Interviewer: A tryptophan on a loop marks one end of the site on our target, a protein of the SprT-like family. The target sequence is MLRFTRVAEAKFSGEFQERVLKVYGLFPELAEHDIKCGYIRKGMRLLGTARGWTTPKQISLQPNVGRMTIAHELTHLLQGSDGVPHGEKACDIWAVARLPAEMLDEQPYYLLRHWHRERWLRNRVQAKALCERAIGVRRTERNYIKWLSGELRHLK

The starting design, a 75-residue minibinder, is EKYIYLGADGPVSEDENDPITAEVVAIGDERDDVFEDDSLSPATRRAKLRAIQKKAVAFLRKYGDADLFSLSELQ

Folding the sequences together gives this model.
């Protein structure tokens, strides 16, 4: 079960708390774990953190971050233990593949940090499909992220 | 196994020259480089990952709010 810290409850709007819980609902692997969601002060460039090895598992978020950011931190909680490879780019790939396209409101930072949001919104359906393929390509290709980056570069 | 992951802004930021943003990005990029480098021995990989983890802990001590950053690794 995901619970907010006392500070997060005070700082997060009810609407933002609902956004976090809606994205959390897409992670059935986490249903049997206690997860604590904390607050990161607005104005910091740090949007989220994750620690998957603690009990409870921990994430932290700035108020009003997009659904992609929420999914990115929750995906870190699956790395190693639930078949998601470690690393930030891998986290982006698995998070993009998990979220329905309409929830992909921001580009994945580590994978596509140089894209404007408009380019992302135009291409997110195709980018999601490429991330799903990259997960499959990884079974036979060690350099699957390099492959994926090459494919994404063609999207205008 | 005890990796503190730091997230940065999703959109391209004009603040990429901001020292705090640069540090967050560097930690994440450095960790990815270690995970993607097949030439590293297991011992070298562990040593590099420990060094990166120390950077993440130091970053949180310097800039983190304590609400969720119960820096248990520092205890």
């Amino acid at each position: 079960m995901l619970r907010f810290t006392r500070v997060a409850e005070a700082k997060f709007s009810g609407e933002f708390q609902e956004r976090v819980l809606k994205v959390y609902g897409l992670f059935p692997e986490l249903a049997e774990h206690d997860i604590k969601c904390g607050y990161i002060r607005k104005g910091m460039r740090l949007l989220g953190t994750a620690r998957g090895w603690t009990t409870p598992k921990q994430i932290s978020l700035q108020p009003n971050v997009g659904r992609m950011t929420i999914a990115h931190e929750l995906t870190h909680l699956l790395q190693g233990s639930d078949g998601v490879p470690h690393g930030e780019k891998a986290c982006d790939i698995w998070a993009v593949a998990r979220l329905p396209a309409e929830m992909l409101d921001e580009q994945p930072y580590y994978l596509l940090r140089h894209w404007h949001r408009e380019r992302w919104l135009r291409n997110r359906v195709q980018a999601k499909a490429l991330c799903e393929r990259a997960i499959g390509v990884r079974r036979t290709e060690r350099n699957y992220i390099k492959w994926l980056s090459g494919e994404l570069r063609h999207l205008k | 196994e005890k990796y503190i992951y730091l997230g940065a802004d999703g959109p391209v930021s004009e603040d990429e020259n901001d020292p705090i943003t640069a540090e967050v990005v560097a930690i994440g990029d450095e960790r990815d480089d270690v995970f993607e480098d097949d030439s590293l021995s297991p011992a070298t990989r562990r040593a590099k990952l420990r060094a990166i983890q120390k950077k993440a802990v130091a970053f949180l001590r310097k800039y983190g709010d304590a609400d969720l950053f119960s820096l248990s690794e520092l205890q």

What kind of evidence do we have?

Designer: Every structure and outcome here is a computed prediction, and nothing has been measured. Each candidate is made from the best design so far, the template, and compared with it.

Interviewer: If we swap in Glu16→Asp in a binder loop and Val24→Arg in its first helix, does it hold the target any differently?

Designer: Yes, it is predicted to lose much of its hold. In the template, Val24 rests against the target's Leu46 and Glu16 grazes its His114. The candidate has no reliable placement on the target. A long, charged arginine may suit that hydrophobic contact poorly, but the two edits cannot be judged separately, and neither is kept.

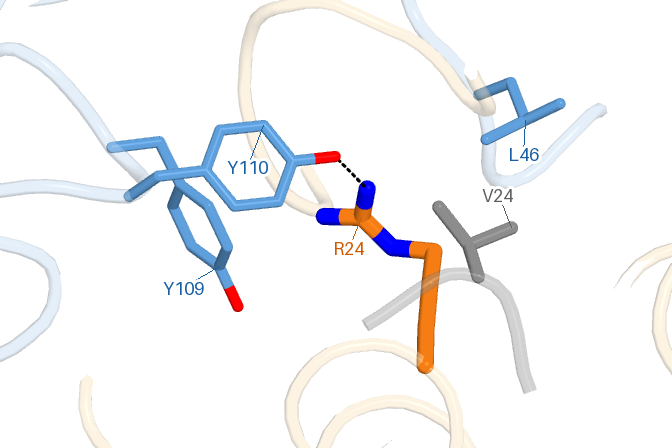
Val24→Arg, with the old side chain in gray, the new one in orange, and target residues Leu46, Tyr109 and Tyr110 in blue. Dashes in these pictures mark polar contacts in a single prediction; the discussion ignores those that don't recur across predictions.

Interviewer: Does the loop edit Asp67→Ser give the target a stronger partner than the template?

Designer: No, a weaker one is predicted, so Asp67 stays. It hydrogen-bonds to the target's Thr5 and lies against its Val7. With serine the binder's position is uncertain, so I can only suggest that the carboxylate's charge or reach matters.

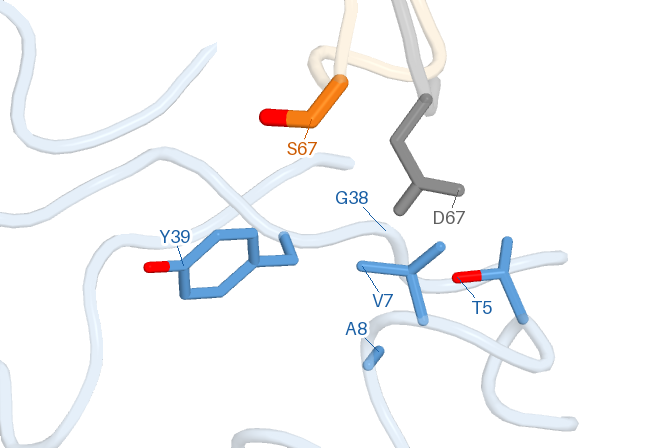
Asp67→Ser, with target residues Thr5, Val7 and Tyr39.

Interviewer: What would you expect Asp32→Ser, in the first helix, to do to binding?

Designer: Probably weaken it greatly. Asp32 sits against target residues Gly87, Glu88 and Lys89, hydrogen-bonding to the backbone of the last two. A carboxylate suits the exposed amides at the start of a helix, and a short, neutral serine likely cannot replace it. No dependable complex emerges, and the template stands.

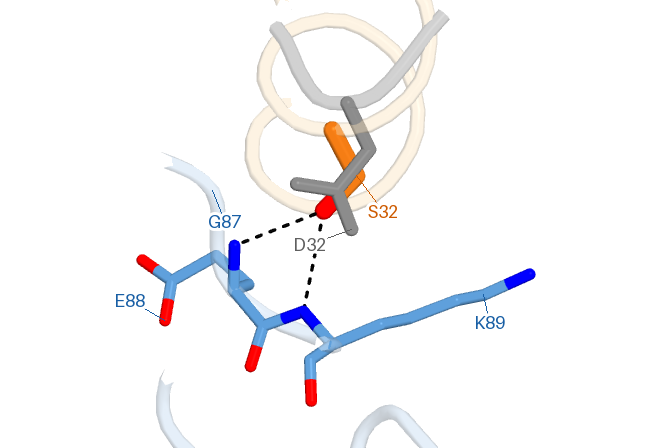
Asp32→Ser, with target residues Gly87, Glu88 and Lys89.

Interviewer: With Asp9→Leu, in the loop just past the binder's strand, does the hold change?

Designer: Yes, the modelled binder holds on better, and this becomes the template. Asp9 contacts the target's Arg45 and Leu47, forming a salt bridge with the arginine. Leucine gives up that bridge and only brushes the target's Arg45, Leu46, Leu47 and Tyr109. These largely hydrophobic surroundings may prefer a nonpolar side chain, though such light contacts are a thin explanation.

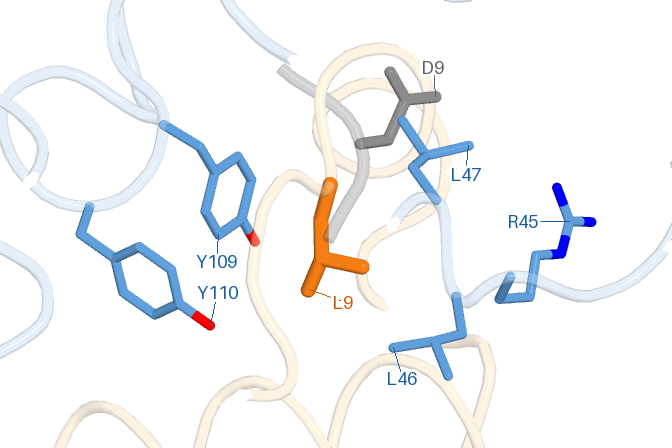
Asp9→Leu, with target residues Arg45, Leu46, Leu47 and Tyr109.

Interviewer: Does Lys2→Met, near the binder's amino terminus, make a stronger partner?

Designer: No, the prediction is a weaker one, and we keep lysine. Both side chains lean on the target's Trp53, so that contact does not explain it. Elsewhere, binder residues Tyr5, Asp18 and Val24 lose their respective contacts with the target's Glu88, Arg45 and Leu46.

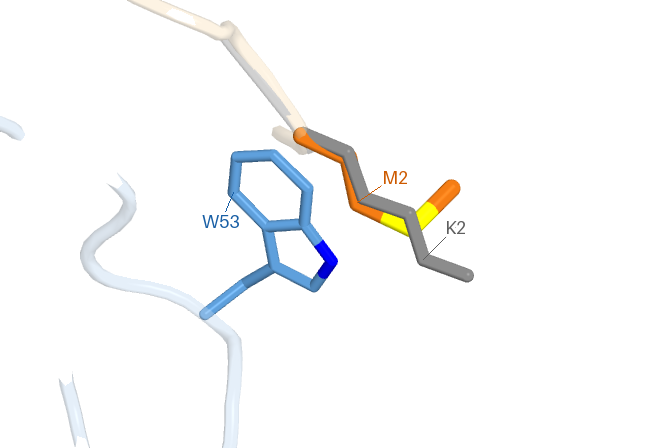
Lys2→Met, with target residue Trp53.

Interviewer: What should the loop edit Ala66→Asp do to binding, if anything?

Designer: Probably nothing, going by the prediction. Alanine hardly reaches the target, whereas aspartate hydrogen-bonds to the target's Thr49 and Ser60 and forms a salt bridge with its Arg51. However, the binder's Tyr5 and Val24 lose some packing. That, or the cost of stripping water from a charge, may cancel the gain. The template is unchanged.

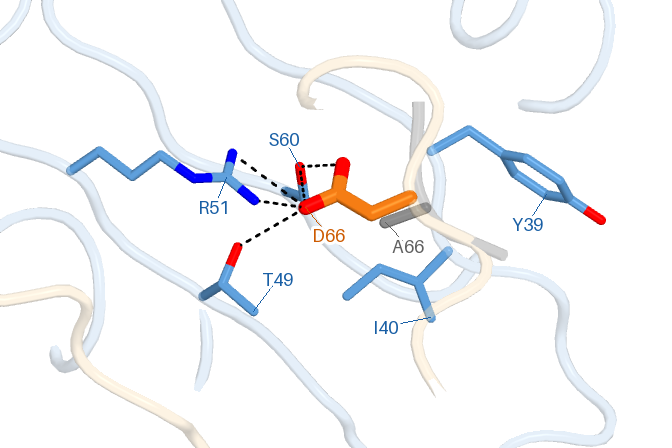
Ala66→Asp, with target residues Thr49, Arg51 and Ser60.

Interviewer: If we put Tyr5→Leu into the strand, does the binder hold on differently?

Designer: Yes, its computed hold loosens, so tyrosine stays. Leucine preserves the backbone pairing with the target's Ala50 and the contact with its His76. It loses tyrosine's hydrogen bonds to the target's Gln79, His86 and Gly87 backbone. New backbone bonds appear further along the strand, but apparently do not make up for the ring and its hydroxyl.

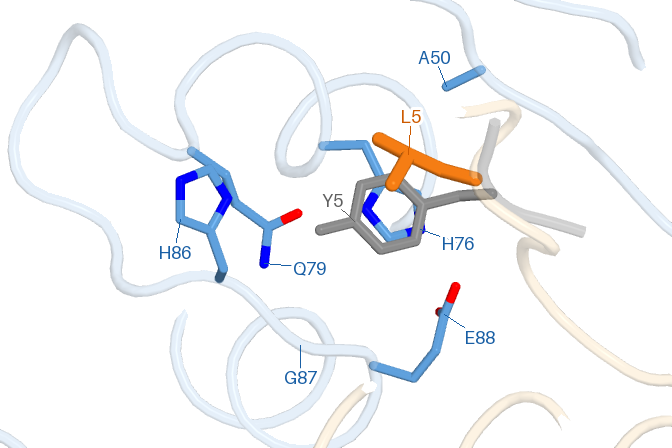
Tyr5→Leu, with target residues Ala50, His76, Gln79 and His86.

Interviewer: Does Ala8→Pro, also in the strand, give the target a stronger partner?

Designer: Yes, a stronger one is predicted, and it becomes the template. Alanine makes only glancing contacts. Proline nestles against the target's Thr69, His72 and Tyr109, and its backbone hydrogen-bonds to that of target Leu47. The binder's Gly10 also gains a backbone bond with target Arg45. The ring may fill a small space while holding the chain in a shape suited to pairing.

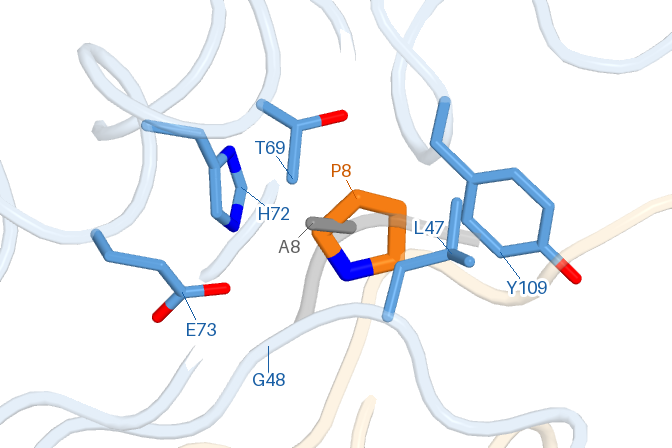
Ala8→Pro, with target residues Leu47, Thr69, His72 and Tyr109.

Interviewer: What do you expect from Leu71→Gln, in the binder's tail?

Designer: Probably no change in binding. Neither side chain makes a lasting contact with the target, which may be why a polar residue serves as well as a hydrophobic one. The binder's Glu1 and Leu6 lose contacts without evident cost. We continue with leucine.

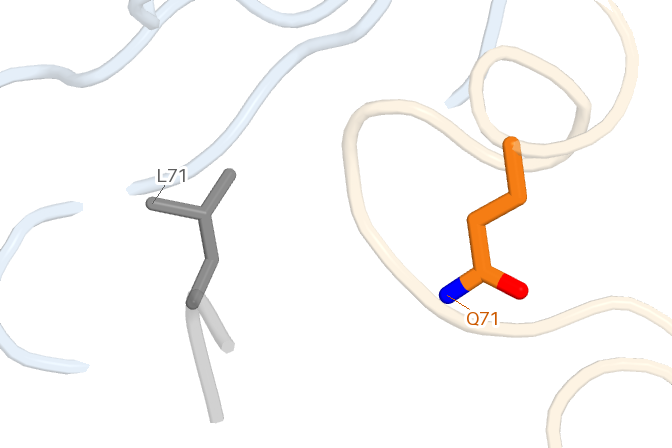
Leu71→Gln, with the old binder laid onto the new pose and no target residue near enough to draw.

Interviewer: Does Asp29→Trp, in the first helix, alter the hold?

Designer: Yes, the binder is predicted to lose hold, and the edit is dropped. Asp29 has no consistent target contact, while tryptophan reaches the target's Lys89 and Arg113 and hydrogen-bonds to its Tyr110 backbone. Meanwhile, the binder's Tyr5 loses its bonds to target Gln79 and Gly87. The bulky ring may win new contacts by disturbing more useful ones.

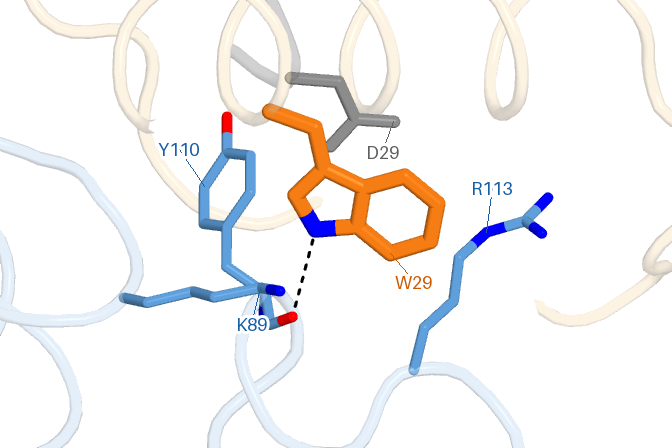
Asp29→Trp, with target residues Lys89, Tyr110 and Arg113.

Interviewer: Is the binder a stronger partner with Leu9→Asp in the loop after the strand?

Designer: No, a weaker one as modelled, so leucine remains. In this template Leu9 lies against the target's Arg45, Leu46 and Tyr109, and aspartate retains only the arginine contact. Both directions of this swap suggest that covering the hydrophobic patch is worth more than placing an acid beside the arginine.

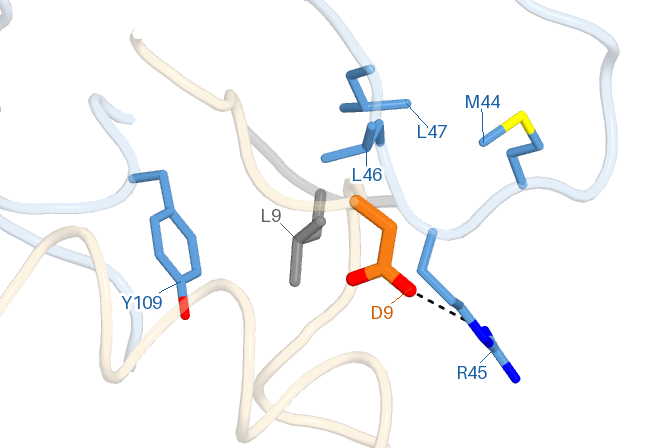
Leu9→Asp, with target residues Arg45, Leu46 and Tyr109.

Interviewer: How would you expect Val25→Met, in the first helix, to affect binding?

Designer: I would expect it to weaken. Valine touches the target's Arg113, and methionine adds its Tyr110. But the binder's Glu1 and Tyr5 lose hydrogen bonds to target His86 and Gly87, respectively. Perhaps the longer side chain nudges the binder away from that loop. Valine is retained.

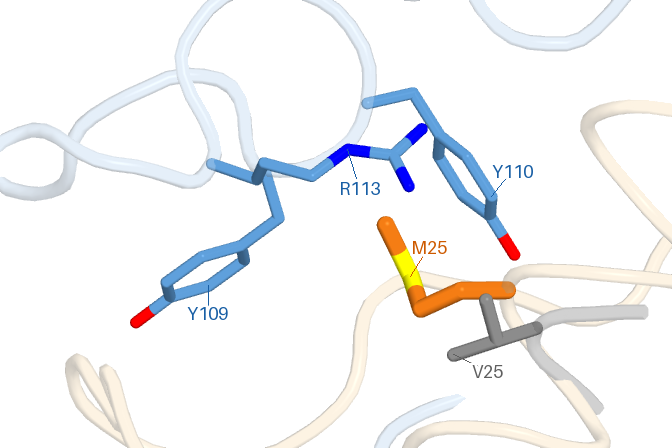
Val25→Met, with target residues Tyr109, Tyr110 and Arg113.

Interviewer: If we combine Tyr63→Trp in the second helix with Asp65→Tyr in the following loop, is the hold any different?

Designer: Yes, the predicted hold is far better, and both edits enter the template. Position 63 only skims the target's Met44 with either ring. Position 65 goes from faint contact with the target's Tyr39 and Arg41 to lying against its Met44 and Leu46, with hydrogen bonds to the backbone of its Arg45 and Leu46. Tyrosine suits a loop offering both greasy side chains and free backbone groups, though this candidate alone cannot divide the credit.

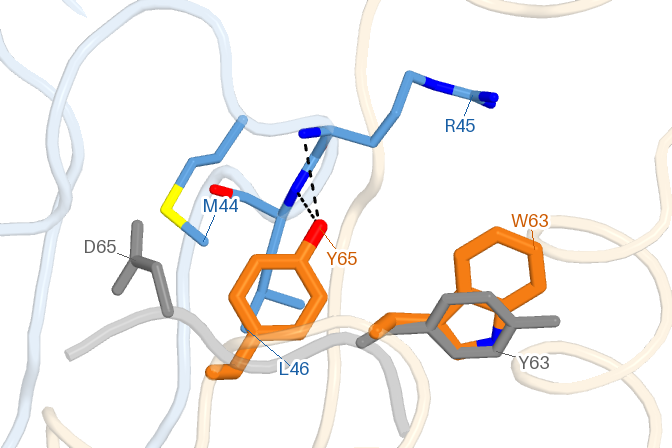
Asp65→Tyr and Tyr63→Trp, with the old binder laid onto the new pose beside target residues Met44, Arg45 and Leu46.

Interviewer: Does Glu73→Trp, in the binder's tail, offer the target a stronger partner?

Designer: No, a far weaker one is predicted, and glutamate stays. The binder's Glu73 fits against target residues Arg51, Trp53 and Thr54, with a salt bridge to the arginine and a hydrogen bond to target Gln58. Tryptophan keeps only the Trp53 contact. Meeting another aromatic ring seems a poor exchange for those polar bonds.

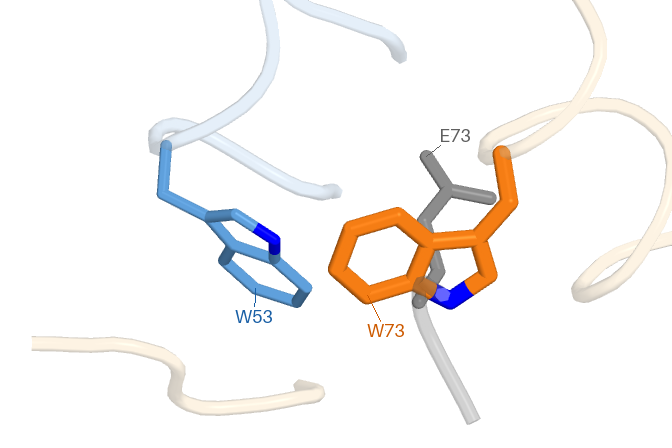
The binder's Glu73→Trp, with the old binder laid onto the new pose beside target residue Trp53.

Interviewer: What is the loop edit Asp67→Ile likely to do to binding?

Designer: Weaken it sharply, according to the prediction, so it is not kept. Neither aspartate in this template nor isoleucine touches the target consistently, so the contacts leave this unexplained. Since serine also fares worse, aspartate may help shape the binder's loop or supply a useful charge.

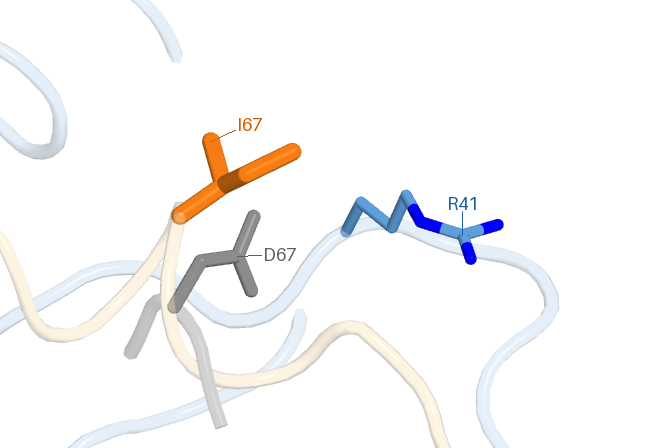
Asp67→Ile, with target residue Arg41.

Interviewer: With Tyr3→Ile, just before the strand, does the binder hold on any differently?

Designer: Yes, it holds on better in the prediction, giving a new template. Tyrosine rests on the target's His86, while isoleucine lightly touches its Ala50, Arg51 and Trp53. Further away, the binder's Glu16 gains a hydrogen bond to target His114, and its Val24 meets target Tyr110. The benefit may be indirect, with a branched, strand-favoring residue helping to seat the binder.

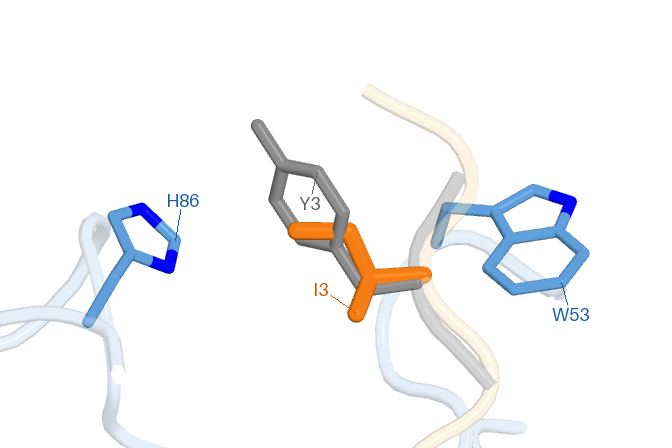
Tyr3→Ile, with target residues Trp53 and His86.

Interviewer: Does Pro8→Trp in the strand make a stronger partner than that template?

Designer: No, the computed partner is much weaker, so proline stays. Tryptophan contacts and hydrogen-bonds to the target's Tyr109, but gives up proline's backbone bond to target Leu47 and its contact with target Thr69. The binder's Gly10 and Pro11 also lose their bonds to target Arg45. The large ring probably does not fit where proline does.

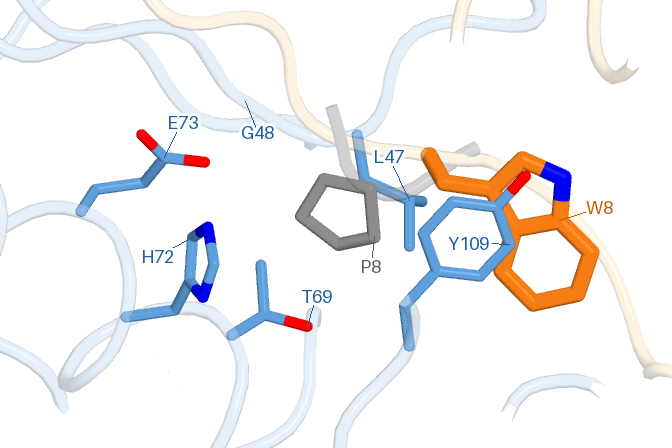
Pro8→Trp, with target residues Leu47, Thr69 and Tyr109.

Interviewer: What would you expect Leu6→Pro, in the same strand, to do?

Designer: Probably weaken binding, so we keep leucine. Either residue makes a backbone hydrogen bond to the target's Tyr110, but with this edit the binder's Pro8 loses its packing against target Leu47 and Thr69. Proline restricts the backbone and lacks an amide hydrogen, which may distort the strand here even though it suits position 8.

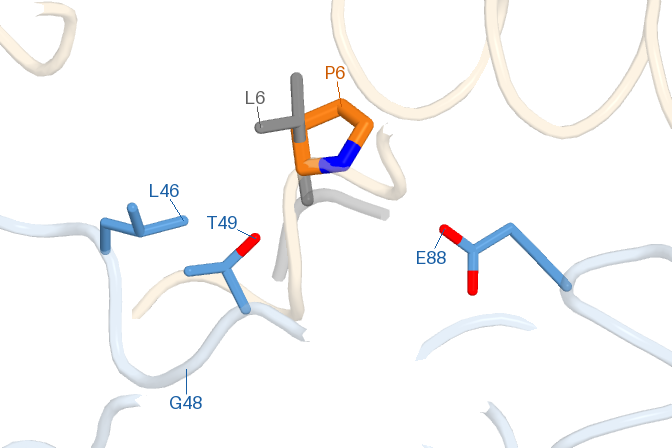
Leu6→Pro, with target residues Leu46, Gly48, Thr49 and Glu88.

Interviewer: If we swap in Tyr65→Asp, in the loop after the second helix, does the hold change?

Designer: Yes, much of the predicted hold is lost, and tyrosine stays. Aspartate forms a salt bridge with the target's Arg41 but abandons the packing and backbone bonds along its Met44 to Leu46 stretch. Because the binder's Trp63 is still present, this isolates Tyr65 as important. Whether Trp63 adds anything remains open.

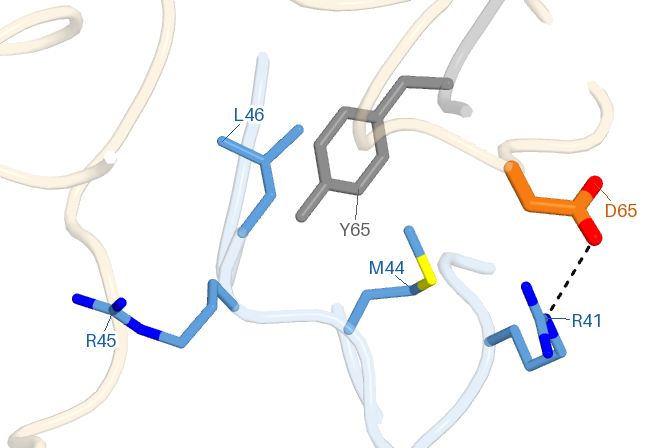
Tyr65→Asp, with target residues Arg41, Met44, Arg45 and Leu46.

Interviewer: Which design ranks highest overall?

Designer: The one carrying Tyr3→Ile, Ala8→Pro, Asp9→Leu, Tyr63→Trp and Asp65→Tyr. It ranks far above the start, and its interface is predicted with confidence. Its sequence is EKIIYLGPLGPVSEDENDPITAEVVAIGDERDDVFEDDSLSPATRRAKLRAIQKKAVAFLRKWGYADLFSLSELQ

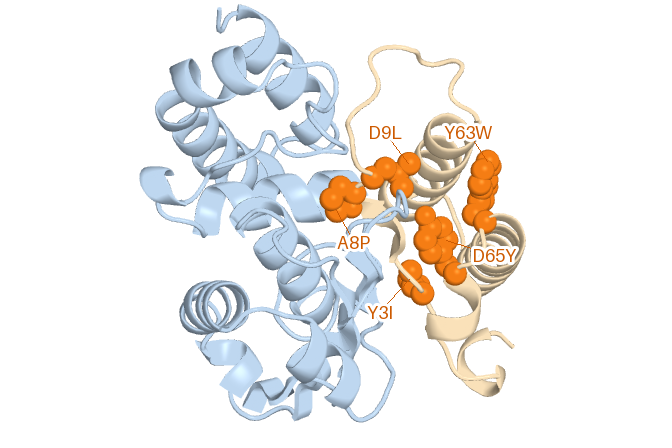
The whole final complex, with the target in pale blue, the binder in pale orange and side chains that differ from the start as orange spheres.

Interviewer: So what does this target want from a binder?

Designer: The predictions favor a short strand that pairs with the target's backbone from Leu47 to Ala50. Along it, the binder does best with tyrosine at 5 for packing and hydrogen bonding, compact proline at 8, and hydrophobic leucine just beyond at 9. Isoleucine is preferred to tyrosine at 3, and lysine to methionine at 2.

Away from the strand, they favor tyrosine at 65 against the target's Met44 and Leu46. They also favor three binder acids: Asp32 at the backbone of target Glu88 and Lys89, Glu73 beside target Arg51 and Gln58, and Asp67, whose role is less clear, although it pairs with target Arg41 in the final design.

They disfavor proline at binder position 6, aspartate at 9 or 65, tryptophan at 8, 29 or 73, and methionine at 25. An added salt bridge or a bigger side chain tends not to help predicted binding when it comes at the expense of the strand's existing contacts.